Target, a DJ-1/PfpI domain-containing protein: MRAVFVIAKQNFRDEELFHSKEELEKKGIQTKIASTIKGPCLGSKGETAEAELSLEEINSDEFDAIVFVGGSGSSVFFNNKTALSLARTFFEEKKVVGAICIAPSILANAWLLKGKKVTSFPSEESNLKEKGAKYTGKPVESDGKIITANGPGAARDFGKKIVELLA

Starting nanobody binder, numbered sequentially along the chain: QVQLQESGGGLVQAGGSLRLSCAASGRSLSKDAMGWFRQAPGKEREFVAAIVGSEGITNYADSVKGRFTISRDNAKNTVYLQMNSLKPEDTAVYYCAAQIVRSGGRGDRYWGQGTQVTVSS

This is the structural model for those sequences.
């Protein structure tokens, strides 16, 4: 099983990447990191990560899950055509699509959340509802192969749920 | 092995300025991350600012944006923190940190011994 994490170049939320990624890796899931361009990324808490792929280099055939990481910097993806298209492609291929913190708005803007139970960071509640989602506000929420979580405190449970969906 | 040496801490009046320096040895860090964390008494260590990669991507904690500036001199393997408009709440031990950028996970992180910054009212 293989997963790709999508993070911003700046201000990705460190725990949302590293804690969820660690839970996947504990279960033998291979992970890669992608961003708008390849190279070093810097989290809002000062951790670093290397983006091994640009968004355009993500081939859905190589992955079983795509996971959008939050942090204030992830708003660069809200209207990014490639990011929205990737979310749709993974969903249409019946793969796991995850988003944490503010990143569920990426899925909302891709129109994947109509009728789906979801959560997010509170700032995104109105956007998700406007796009037809059933907002629960729980720390972690899943509906079919879509999984969402509300922030860094939920990162480990979010990762564990992704592992469960990939099993 | 990376070794980090901070300098430039001290006592300063509110509204004043200080410049911290951190010299690294053991390897060139020009493609890696260098930065600053701080710890006030009774509080957890918190991120202040960092600079990463050869392009010099920077990030700042919200509490210091607009007042602090991080820079790096790769020829000297040294990172600087210019601290302007200092406030009493900036009082802390400031730690230089380095992190090796690596694919597939977190690189090794190194810490200096810290330098005290005290801002009096």
């Amino acid at each position: 099983m293989r997963a790709v994490f999508v993070i911003a170049k700046q201000n990705f939320r460190d725990e949302e990447l590293f804690h969820s990624k660690e839970e996947l890796e504990k279960k033998g899931i291979q992970t890669k990191i992608a961003s708008t361009i390849k190279g070093p990324c810097l989290g809002s808490k000062g951790e670093t990560a290397e983006a091994e792929l640009s968004l355009e280099e993500i081939n859905s055939d190589e992955f079983d899950a795509i996971v959008f990481v939050g942090g204030s910097g992830s708003s660069v993806f809200f209207n990014n055509k490639t990011a929205l298209s990737l979310a749709r492609t993974f969903f249409e291929e019946k793969k796991v699509v995850g988003a944490i913190c503010i990143a569920p708005s990426i899925l909302a803007n891709a129109w994947l959340l109509k009728g789906k139970k979801v959560t997010s960071f509170p700032s995104e509640e109105s956007n998700l509802k406007e796009k037809g989602a059933k907002y629960t506000g729980k720390p972690v929420e899943s509906d079919g192969k879509i999984i969402t979580a509300n922030g860094p405190g939920a990162a480990r449970d979010f990762g564990k749920k992704i592992v469960e969906l990939l099993a | 092995q990376v070794q980090l040496q901070e300098s430039g801490g001290g006592l300063v009046q509110a509204g004043g300025s200080l410049r911290l320096s951190c010299a690294a040895s053991g390897r060139s860090l020009s493609k890696d991350a260098m930065g600053w964390f701080r710890q006030a008494p009774g509080k957890e260590r918190e991120f202040v600012a960092a600079i990463v990669g050869s392009e010099g991507i920077t990030n700042y904690a919200d509490s210091v944006k607009g007042r602090f500036t991080i820079s790096r001199d790769n020829a000297k393997n040294t990172v600087y923190l210019q601290m302007n408009s200092l406030k009493p709440e900036d009082t802390a031990v400031y730690y230089c940190a380095a992190q090796i950028v690596r694919s597939g996970g977190r690189g090794d992180r190194y810490w200096g011994q810290g330098t005290q910054v005290t801002v009096s009212s």

All structures and binding effects described here are computed predictions, not measurements.

## Mutant 1

The starting design is the first reference. Its CDR3 residue V101 rests against target P40 and E50. Evaluate V101P: is the predicted binder better, worse or equivalent?

Prediction: Far worse, with no reliable placement on the target. Proline restricts the backbone and removes its NH, which may disturb the loop in this sequence.

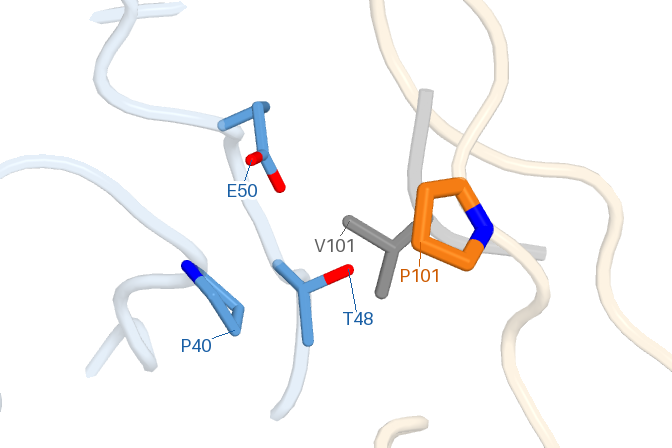
V101P beside target P40, T48 and E50, with the old side chain gray, the new one orange and target residues blue. Only one of the repeated predictions is pictured each time, with dashes for its possible hydrogen bonds; the text follows the consensus of the predictions, so the two can differ.

## Mutant 2

In CDR3, R102 grazes target E50, while R109 forms a salt bridge with target E47 and a hydrogen bond to the target G46 backbone. Does R102S/R109L compromise predicted binding relative to the reference?

Prediction: Yes, severely, and no dependable complex emerges. Leucine cannot make R109's polar bonds, a plausible cause, although the edits are not tested separately.

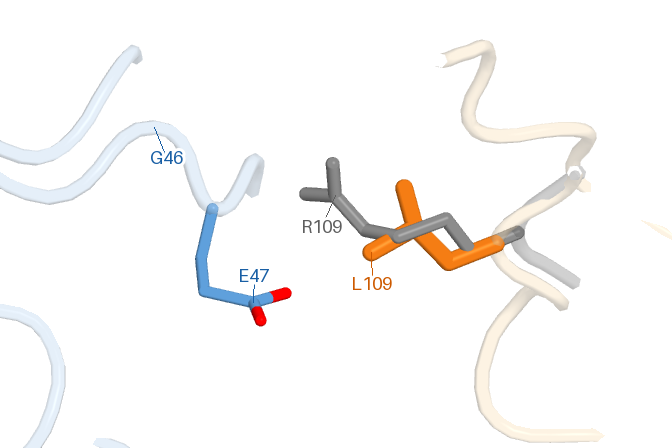
R109L, overlaid on the earlier design's pose, near target G46 and E47.

## Mutant 3

A50, in CDR2, sits against target L42. Could A50Y weaken the modelled interaction?

Prediction: Yes, it likely weakens it greatly, leaving the binder's position uncertain. A tyrosine ring probably needs more room than this spot offers.

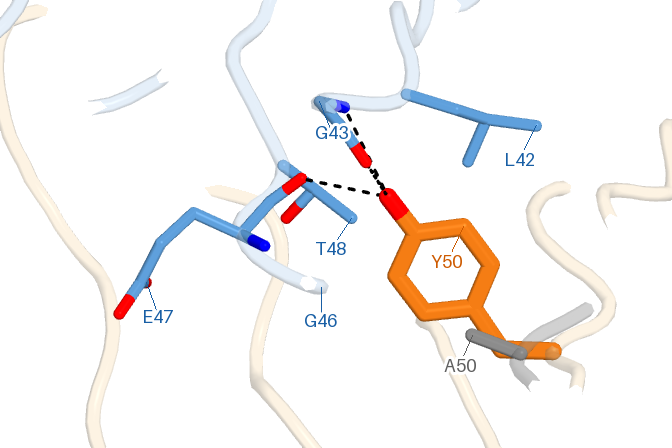
A50Y with target L42, G43, G46, E47 and T48.

## Mutant 4

G53 in CDR2 brushes target P40. R106 in CDR3 lies against target F18 and pairs with the charge of target E47. What consequence is G53D/R106A expected to have for binding?

Prediction: Binding becomes much weaker, with no trustworthy arrangement of the two chains. Alanine cannot keep the salt bridge, and aspartate adds bulk and charge where there was no side chain. Either could be responsible.

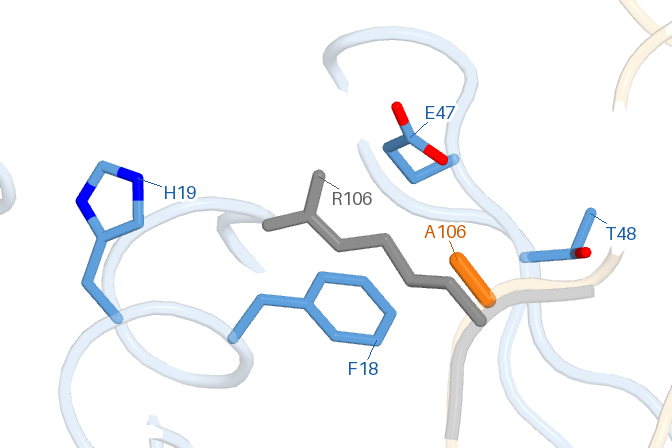
R106A with target F18, H19, E47 and T48.

## Mutant 5

T58 in CDR2 hydrogen-bonds through its backbone to target Q10, and binder R109 engages target G46 and E47. Evaluate T58Q/R109Y: is the predicted binder better, worse or equivalent?

Prediction: Far worse, and its contacts cannot be assigned reliably. Tyrosine, like leucine, lacks the positive charge that suits target E47. This suggests that R109 matters, though both replacements come with a second edit.

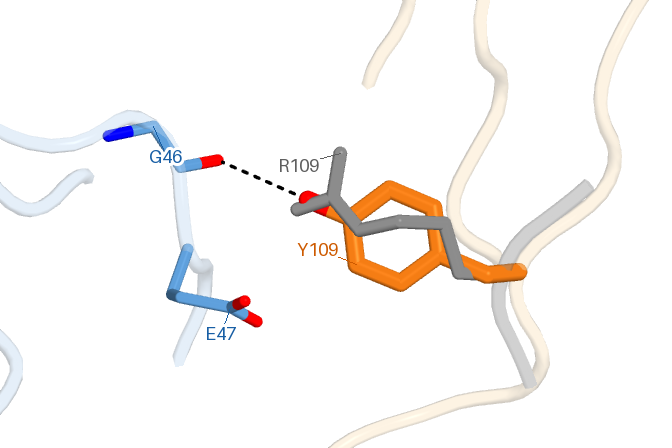
R109Y beside target G46 and E47.

## Mutant 6

Q99 in CDR3 hydrogen-bonds to target E47 and T48, including the T48 backbone, and binder V101 touches target P40 and E50. Does Q99K/V101P compromise predicted binding?

Prediction: Yes, heavily, and the complex is poorly defined. Lysine cannot reproduce glutamine's hydrogen-bonding pattern, but V101P alone is already very harmful in this reference, so lysine's share is unknown.

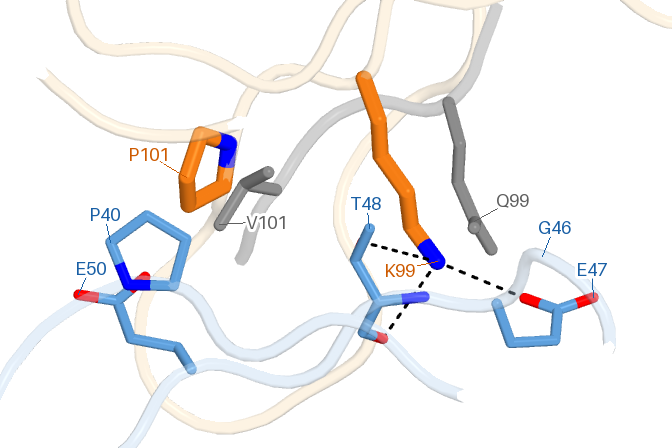
Q99K/V101P with target P40, G46, E47, T48 and E50.

## Mutant 7

I57 in CDR2 leans on target Q10, and G105 in CDR3 just reaches target K21. Could I57H/G105P weaken the modelled interaction?

Prediction: Yes, it likely weakens it sharply, and no convincing bound position appears. Proline may block a turn that glycine allows, or the more polar histidine may fit less well than isoleucine.

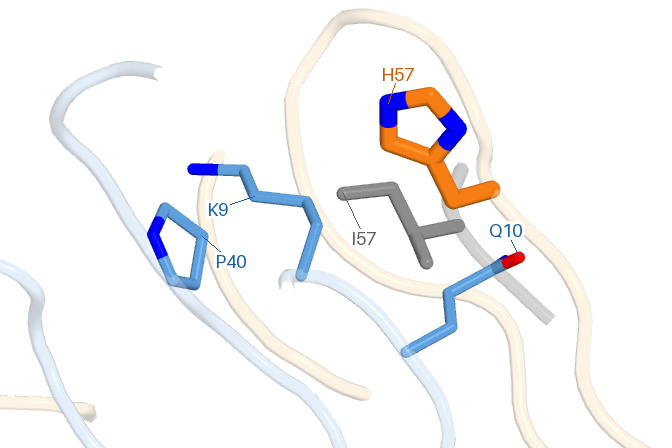
I57H near target K9, Q10 and P40.

## Mutant 8

N59 in CDR2 touches target L42 and hydrogen-bonds to target N11 and the G43 backbone. Binder Q99 bonds to target E47 and T48. What consequence is N59D/Q99L expected to have for binding?

Prediction: Binding becomes far weaker, and the binder has no settled placement. Both edits remove side-chain hydrogen-bond donors, which may leave target oxygens without partners.

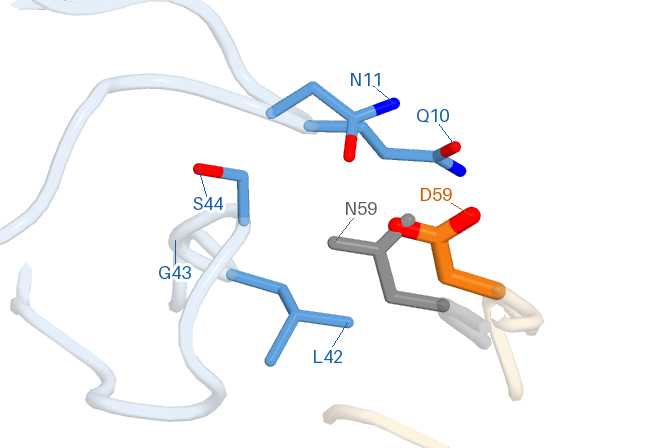
N59D among target Q10, N11, L42, G43 and S44.

## Mutant 9

In CDR3, V101 contacts target P40 and E50, and S103 hydrogen-bonds to target E52. Evaluate V101P/S103T: is the predicted binder better, worse or equivalent?

Prediction: Far worse, so the starting design remains the reference. There is no reliable interface to inspect. Threonine keeps a hydroxyl, but apparently does not offset the cost of V101P here.

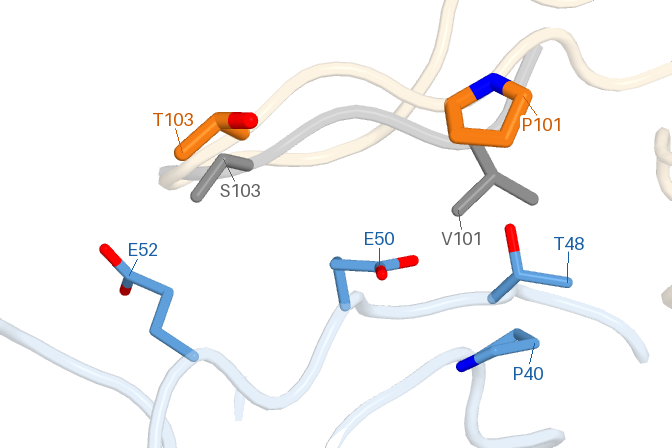
V101P/S103T with target P40, T48, E50 and E52.

## Mutant 10

V52 in CDR2 nestles against target P40 and L42. Does V52L compromise predicted binding relative to the reference?

Prediction: No, it is an improvement, and this mutant becomes the reference. L52 keeps both contacts and also reaches target C41. Binder I57 gains contact with target L42, and binder N59 a hydrogen bond to target Q10. Binder Q99 settles against target E47 but loses its hydrogen bonds to target T48. The longer side chain probably covers this nonpolar stretch of strand more fully.

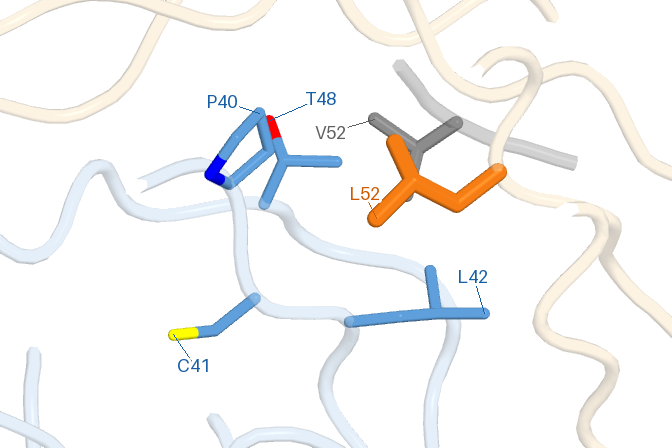
V52L with target P40, C41, L42 and T48.

## Mutant 11

In the new reference, binder T58 bonds through its backbone to target Q10, and binder Q99 rests on target E47 and T48. Could T58I/Q99T weaken the modelled interaction?

Prediction: Unlikely; it should strengthen it, and both edits join the reference. I58 keeps the backbone bond, and the shorter T99 lies against target T48. Binder R109 regains the salt bridge to target E47 seen in the starting design, while binder I100 loses a backbone hydrogen bond to target T48. A compact residue at 99 may give R109 room, but neither edit can be credited alone.

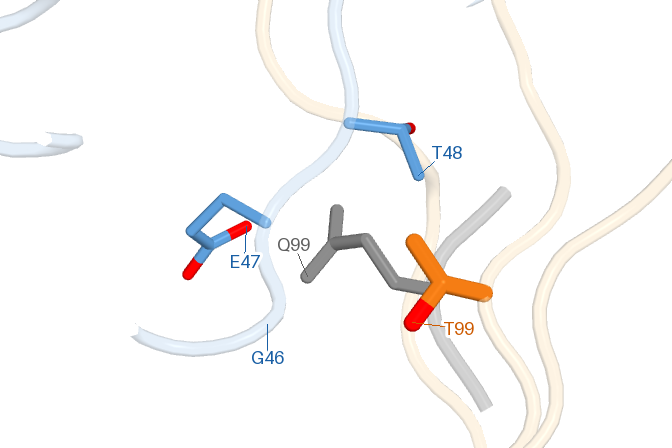
Q99T beside target G46, E47 and T48.

## Mutant 12

Binder V101 now contacts target P40, T48 and E50, while binder S103 only skims target E50 and E52. What consequence is V101P/S103I expected to have for binding?

Prediction: Binding becomes stronger, and the reference takes both edits. P101 sits against target P40 and T48, I103 lies along target E50 and E52, and binder R106 adds a salt bridge to target E22. Isoleucine may cover the glutamates' nonpolar stems, taking over the E50 contact that proline gives up. Given its earlier losses, V101P seems to depend on context, which could mean I103, the edits already adopted, or both.

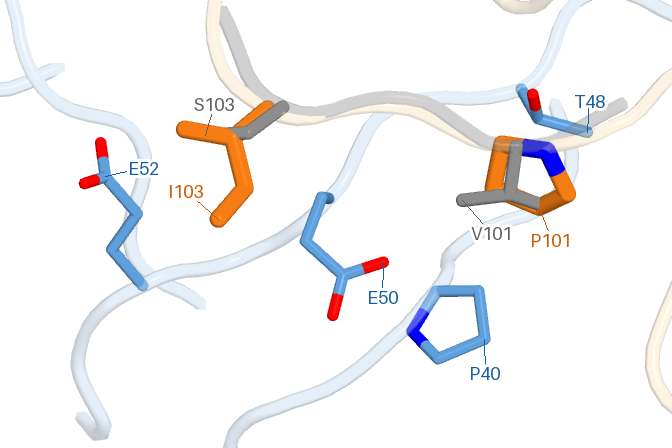
V101P/S103I with target P40, T48, E50 and E52.

## Mutant 13

I103 in CDR3 lies against the target's acidic E50 and E52. Evaluate I103R: is the predicted binder better, worse or equivalent?

Prediction: Worse, so the reference keeps I103. R103 makes only glancing contact with the two glutamates and forms no salt bridge. Close packing seems to be worth more here than an opposite charge nearby.

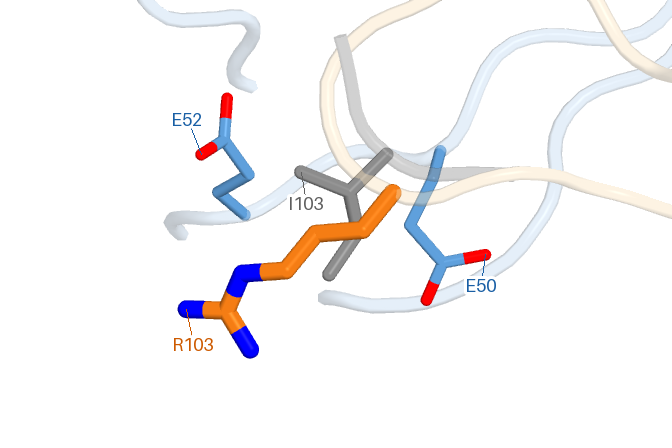
I103R beside target E50 and E52.

## Mutant 14

Binder N59 hydrogen-bonds to target Q10, N11 and the backbones of L42 and G43, and also presses against L42. Binder G105 lightly touches target F18, K21, T48 and A49. Does N59Q/G105A compromise predicted binding?

Prediction: Yes, it does, and the reference stays unchanged. Q59 keeps the bonds to target Q10 and G43 and touches N11 and L42, but its N11 bond moves to the backbone and the L42 bond disappears. A105 makes only faint contacts, now including target I33 and E50.

Elsewhere, binder A50 and I57 lose their packing against target L42, as does binder F47 against target S44. Binder E55 gains a salt bridge to target K9 and contact with target P40, and binder R102 gains a backbone bond to target E50. The longer glutamine may nudge CDR2 off the L42 patch at a cost these gains do not repay, though G105A could also contribute.

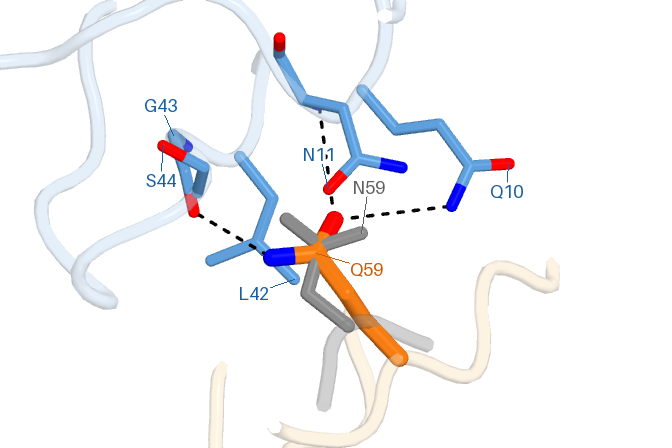
N59Q among target Q10, N11, L42, G43 and S44.

## Mutant 15

A33 in CDR1 is in marginal contact with target L42 and T48. Could A33K weaken the modelled interaction?

Prediction: Yes, it likely weakens it drastically, and the edit is dropped. No credible bound structure results. A long, charged lysine probably has too little space or water around it beside target L42.

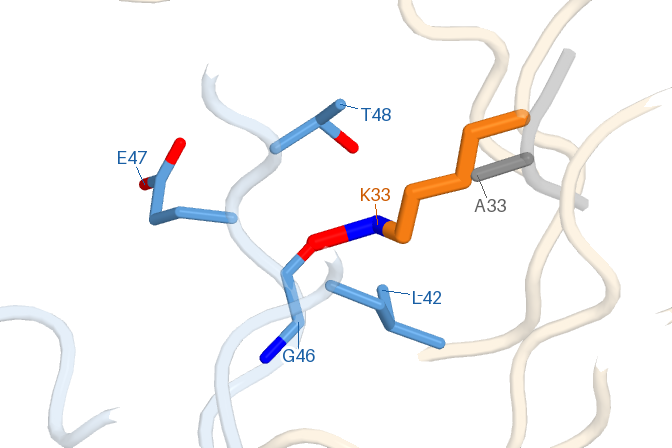
A33K near target L42, G46, E47 and T48.

## What the predictions favor

The best design is mutant 12, which carries V52L/T58I/Q99T/V101P/S103I. It is predicted to bind far better than the start, with a confidently modelled interface.

Final sequence: QVQLQESGGGLVQAGGSLRLSCAASGRSLSKDAMGWFRQAPGKEREFVAAILGSEGIINYADSVKGRFTISRDNAKNTVYLQMNSLKPEDTAVYYCAATIPRIGGRGDRYWGQGTQVTVSS

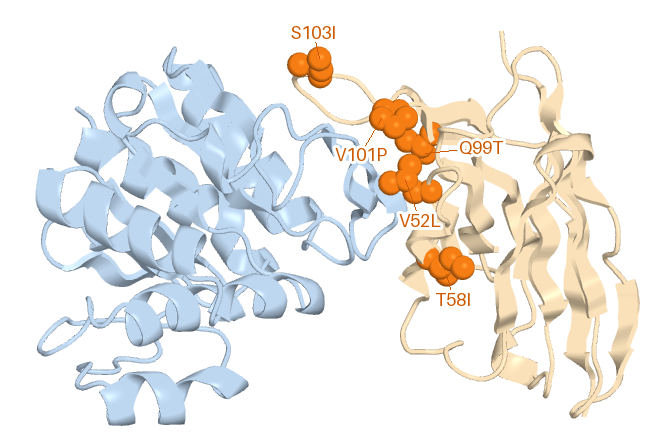
The whole final complex, with the target pale blue, the binder pale orange and side chains that differ from the start as orange spheres.

The predictions favor snug nonpolar cover of target P40, C41 and L42, supplied by a small A50 and the aliphatic L52 and I57 of the binder. Next to them, framework F47 lies over target S44, K45 and G46. At binder position 59, asparagine's short, neutral amide appears to suit target Q10, N11 and the nearby strand backbone, while binder position 58 bonds through its main chain.

In CDR3, the favored combination is a compact T99 on target T48, P101 on target P40 and T48, and a branched, nonpolar I103 along target E50 and E52. The backbone of binder G104 bonds to target K21. Positive charge appears useful where it forms salt bridges: binder R106 with target E22 and E47, and binder R109 with target E47.

The predictions disfavor the bulky replacements tried at binder A33 and A50, arginine at 103, and proline at 101 in the starting background. Replacing binder N59, R106 or R109, or the glycines at 53 and 105, also looks risky, although that evidence comes only from paired edits.